The surface of the Gp37 protein covered by this binder was an open sheet of strands bordered by loops. One loop supplied aromatic and proline side chains, another an exposed glutamate, and the strands between them mixed nonpolar residues with glutamines and threonines. The binder was a helical miniprotein of 90 residues. All structures and changes in binding described here were predicted by computer, and none was measured.

Target sequence: MSATRPILTAVRDYLAAELPAYTVELFPDDPAGYRFMAPLGAVLVGYQGSKFARPDGLGLIGQQRDVTLALTVFGRGLNHDGAALDLLDALRLAITGYRPPDCEPCHLISEQFLAEEGGAWQYQLIAQTETQQVERRPADTRSKVSSLYLRQRGQPLNPDIKPKP

Starting binder sequence: SERAEEMARVRRQTESLRKRSEEILAMPPSPEMRDEAFQLLLIQRAFLRLLEVMLEQTPRSDREFRAVLRENRGIVRRLIGETEAYAARS

The binder's second helix made most of the contacts. Its Leu42, Ile43 and Phe47 met a nonpolar patch that included the target's Phe27, Pro31, Phe36 and Phe74, while its Glu36 and Arg45 formed salt bridges with the target's Arg35 and Glu117. The first helix lay against the loop around target Pro31, and the third stood mostly clear.

The first candidate carried F38R, in the second helix, where phenylalanine had rested on the target's Gly118. It ranked level with the start and was not kept. Arginine lay against target Glu117 without forming a salt bridge, apparently exchanging one modest loop contact for another.

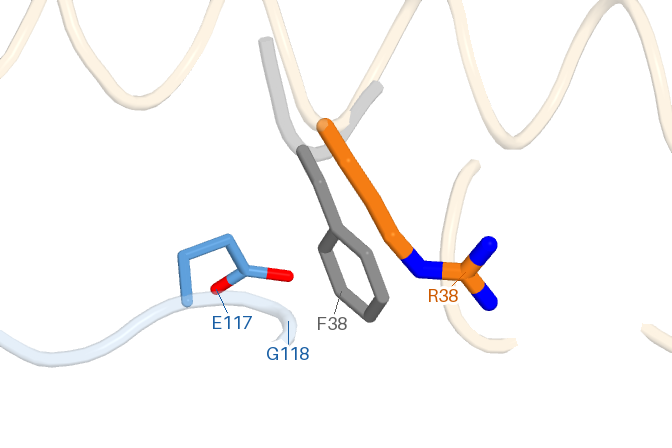
F38R beside target Glu117 and Gly118, with the old side chain in gray, the new one in orange and target residues in blue. Throughout, dashed lines are the polar contacts of just the one model drawn; the text goes by what most predictions agree on, which may be fewer bonds.

A46I enlarged a residue midway along the same helix, an alanine that had only grazed the target's Phe27, Thr72 and Gln122. The calculation strongly disfavored it. Isoleucine pressed on target Phe27, Thr72 and Phe74, chemically reasonable partners, but the space was probably too shallow to take a branched side chain without disturbing the helix.

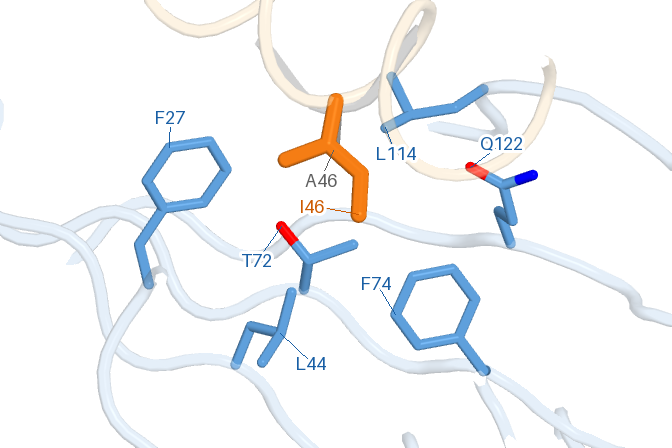
A46I among target Phe27, Thr72, Phe74 and Gln122.

With F38N, the ring that lay on target Gly118 gave way to a small amide. The ranking hardly moved, and the start remained the best design so far. Asparagine only brushed target Glu117 and Gly118, which suggested that the ring's contact had contributed little.

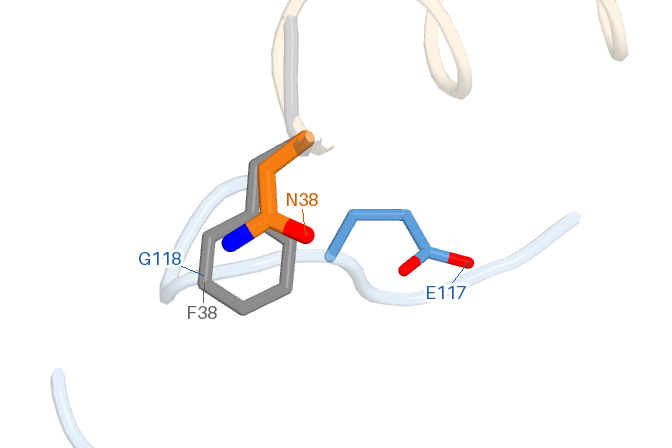
F38N next to target Glu117 and Gly118.

T83M altered a third-helix threonine that had no consistent contact with the target. This candidate scored about the same as the start and was set aside. Methionine found no steady partner either.

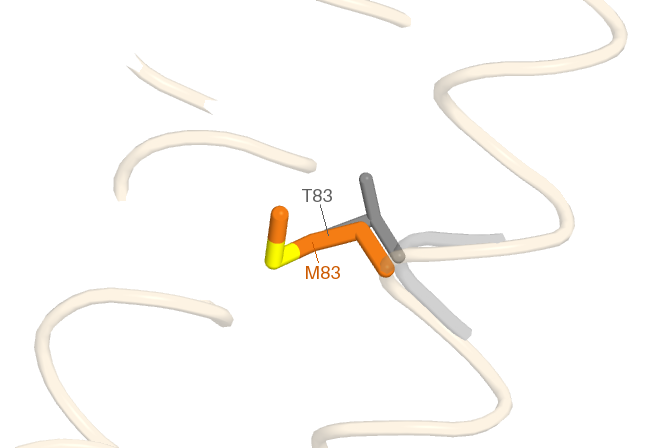
T83M, with no target residue near enough to be drawn.

Near the end of the second helix, Q57I replaced a glutamine that had touched and hydrogen-bonded to the target's Thr68. It ranked better and became the best design so far. Isoleucine stayed against Thr68 and also covered target Gln48 and Gly49. Glycine leaves the face of a strand exposed, and nonpolar packing there plausibly outweighed the lost hydrogen bond.

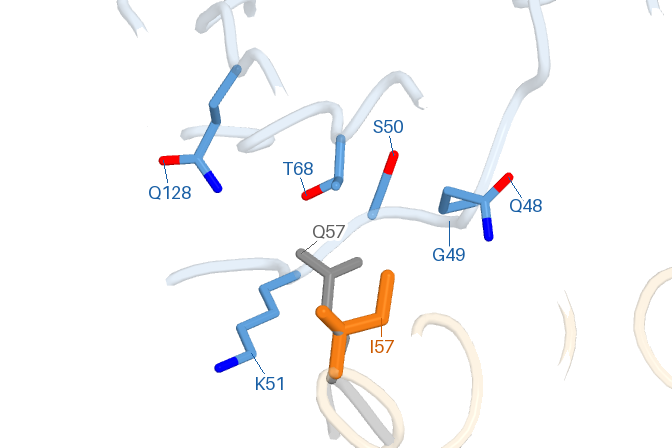
Q57I near target Gln48, Gly49 and Thr68.

I57E then put a carboxylate where that isoleucine had met target Gln48, Gly49 and Thr68. The candidate scored below the best design so far, so Ile57 stayed. Glutamate formed a salt bridge with target Lys51, but an ion pair competing with water probably could not repay the lost packing.

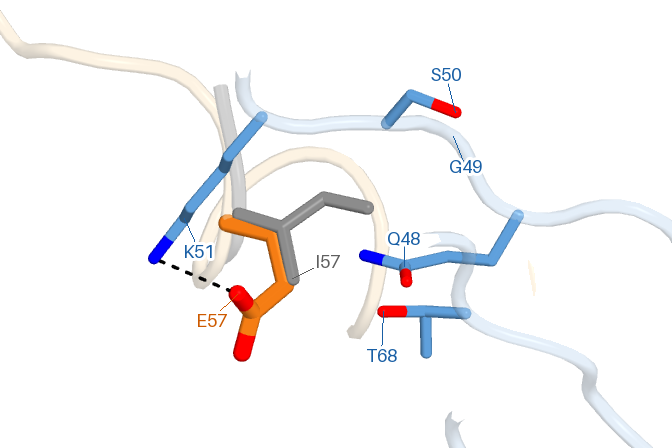
I57E with target Gln48, Gly49, Lys51 and Thr68.

R45K exchanged the binder arginine that lay on target Ala115 and paired with Glu117. The calculation had no clear preference, and arginine was retained. Lysine lost the Ala115 contact but preserved the salt bridge, so either positive side chain seemed adequate.

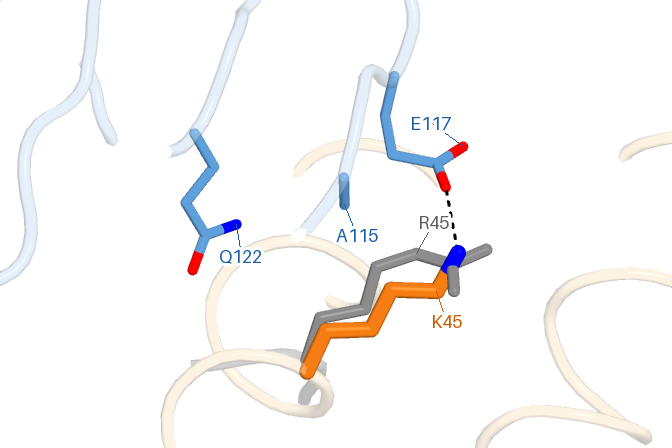
R45K beside target Ala115 and Glu117.

In L50Q, a polar side chain replaced a second-helix leucine packed against the target's Phe27 and Gln48. This mutation was favored and was carried forward with Q57I. Glutamine kept both contacts and offered Gln48 a side-chain hydrogen bond, where leucine had bonded through its backbone. Either its amide or its different shape might have suited this partly polar site.

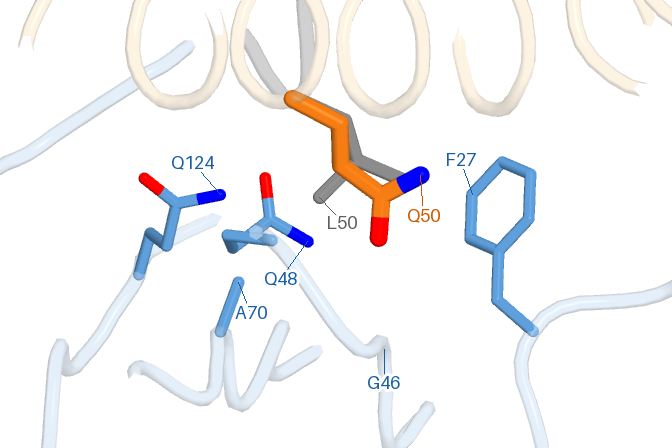
L50Q near target Phe27 and Gln48.

Q13Y/L42V changed two helices at once. The binder's Gln13 had touched target Pro31 and hydrogen-bonded to the backbone of Pro28, while its Leu42 had nestled among target Phe36, Phe74, Glu117 and Ala120. The pair ranked far worse. Tyrosine lay against target Phe27, Asp29 and Pro31 without the hydrogen bond, and the shorter valine reached only Phe74. The bond from binder Gln50 to target Gln48 also disappeared. Either mutation could have caused the decline, as neither was tried alone.

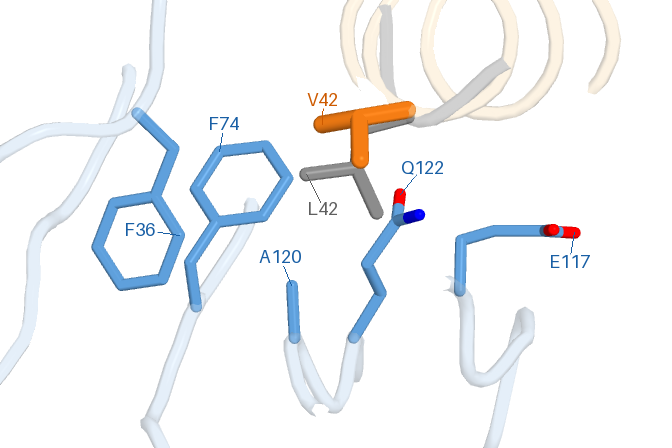
L42V, one mutation of the pair, among target Phe36, Phe74, Glu117 and Ala120.

I43M/R49M placed two methionines in the second helix. Ile43 had contacted the target's Phe27, Pro28, Pro31 and Tyr34, and Arg49 had lain on target Leu114 while hydrogen-bonding to Gln112 and Gln124. The result was essentially a tie, and neither mutation was kept. Met43 held the same partners and added target Leu44, while Met49 preserved the packing without the hydrogen bonds. Those bonds may have been dispensable, although opposing effects could have cancelled.

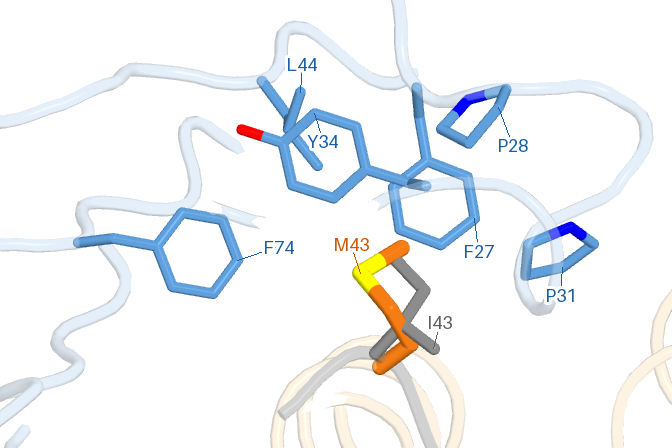
I43M amid target Phe27, Pro28, Pro31, Tyr34 and Leu44.

In the first helix, E6Q neutralized a glutamate that had scarcely reached the target's Tyr47. It scored on a par with the best design so far and was dropped. Glutamine only skimmed target Tyr47, Gln48 and Gly49, and a new hydrogen bond from binder Glu2 to Tyr47 brought no evident benefit.

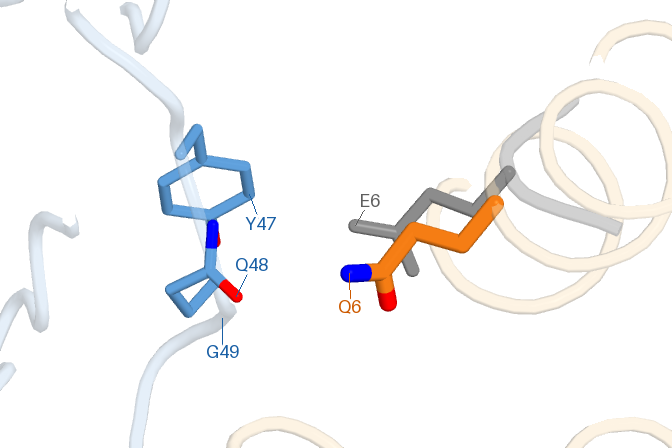
E6Q near target Tyr47, Gln48 and Gly49.

Q50I removed the binder glutamine that rested on target Phe27 and hydrogen-bonded to Gln48. It ranked worse. Isoleucine touched both residues but made no such bond, and binder Arg49 lost its bond to target Gln124. Like leucine, it might have been too bulky near the backbone for this site.

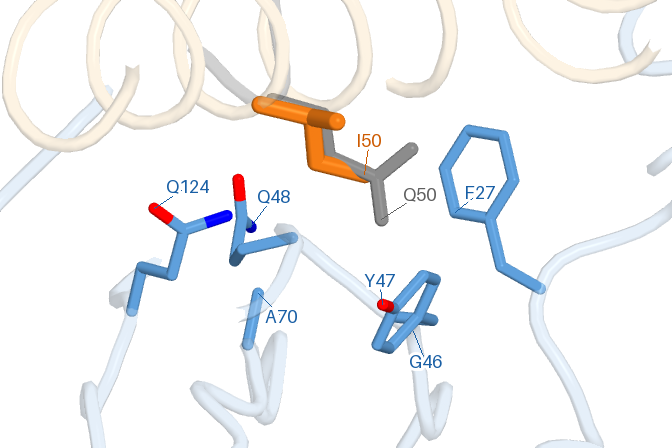
Q50I with target Phe27, Gln48 and Gln124.

Q50R substituted a longer, charged side chain for the same glutamine on target Phe27 and Gln48. Neither version was clearly favored, so Gln50 remained. Arginine maintained the packing and hydrogen-bonded to target Gln48 and the backbone of Tyr47, its flexible stem apparently serving as well as glutamine's.

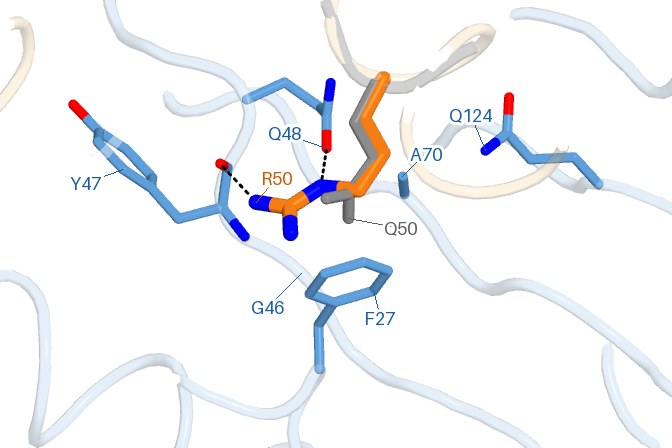
Q50R with target Phe27, Tyr47 and Gln48.

Q50M traded that glutamine's amide, the partner of target Gln48, for a thioether. This candidate also scored about level and was not adopted. Methionine lay on target Phe27, Gly46 and Gln48, bonding to Gln48 only through its backbone. A side-chain hydrogen bond was thus not essential, and a flexible, unbranched stem seemed the better explanation for the whole series.

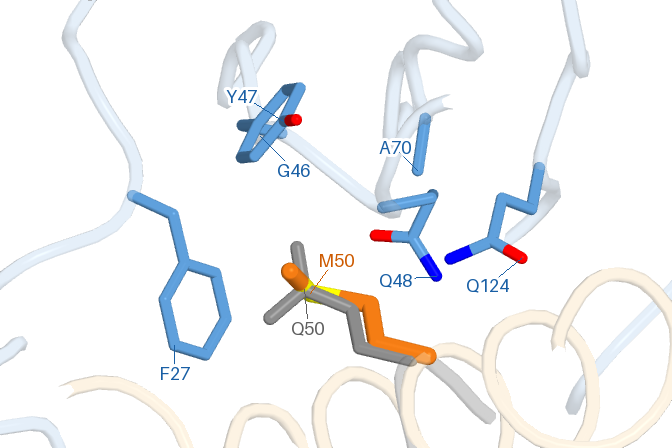
Q50M with target Phe27, Gly46 and Gln48.

E6L/R49A replaced both the binder glutamate at the fringe of target Tyr47 and the arginine spanning target Gln112, Leu114 and Gln124. It scored above the best design so far, and both mutations were carried forward. Leu6 settled against Tyr47, and Ala49 touched only Leu114. The first helix engaged further, with Glu2 forming a salt bridge to target Arg65, Arg9 bonding to the backbone of Tyr47, and Ser16 meeting target Pro31. Leucine on an aromatic ring, less bulk at position 49, or both may have let the binder sit more closely.

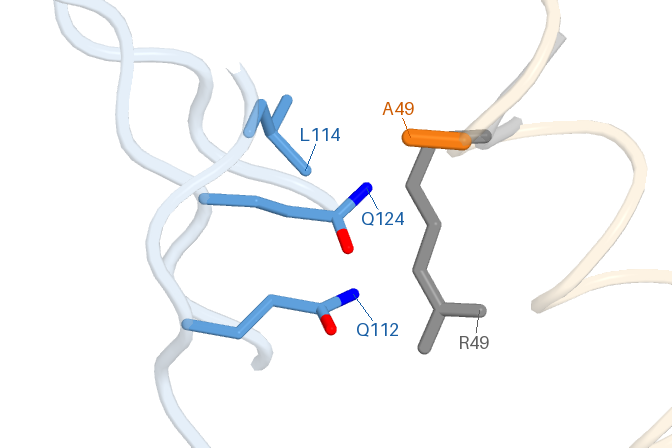
R49A, one mutation of the pair, beside target Gln112, Leu114 and Gln124.

F38G removed the binder side chain that lay on target Gly118. The candidate ranked far worse and was discarded. Glycine made only glancing contact with target Glu117, and the distant contacts of binder Glu2, Leu6 and Arg9 with target Arg65 and Tyr47 were lost, although others appeared elsewhere. Because arginine and asparagine had been tolerated in the starting design, the likelier cause was glycine loosening the helix and shifting the binder, rather than the missing ring.

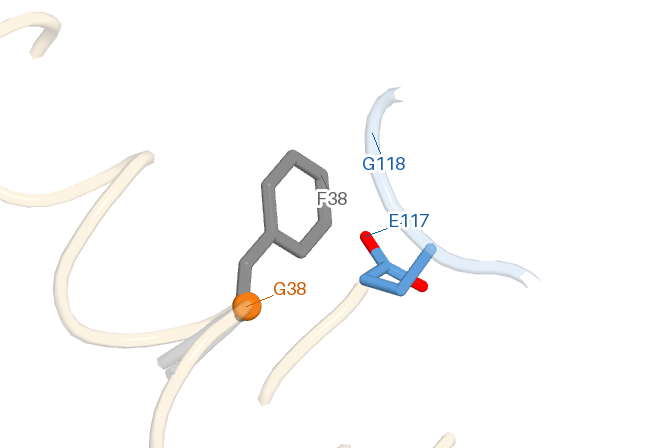
F38G next to target Glu117 and Gly118.

The best design overall was E6L/R49A/L50Q/Q57I, which ranked far better than the start and had a confidently predicted interface.

Final binder sequence: SERAELMARVRRQTESLRKRSEEILAMPPSPEMRDEAFQLLLIQRAFLAQLEVMLEITPRSDREFRAVLRENRGIVRRLIGETEAYAARS

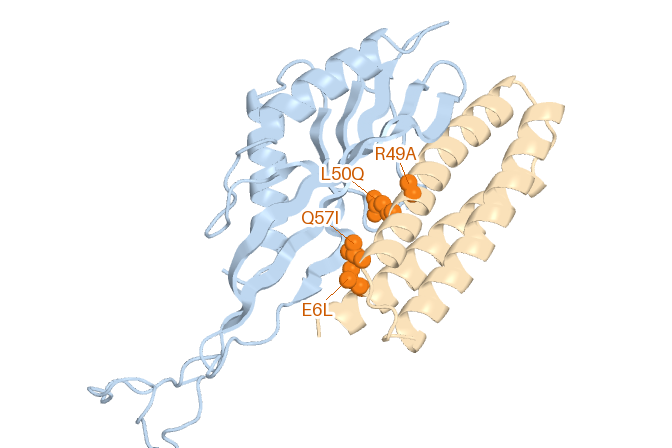
The final complex, with the target in pale blue, the binder in pale orange and the side chains that differ from the start as orange spheres.

The predictions favored a binder with a nonpolar core, Leu42, Ile43 and Phe47, against the target's aromatic patch, and a small residue at position 46. Around that core, binder Gln13 bonded to the target's loop backbone, and a positive side chain at 45 paired with target Glu117. Over the strands, the calculation preferred isoleucine at 57 and a flexible glutamine, arginine or methionine at 50, with leucine at 6 and alanine at 49 favored as a pair. The choices to avoid, on these predictions, were isoleucine at 46, leucine or isoleucine at 50, glutamate at 57, glycine at 38, and tyrosine at 13 combined with valine at 42.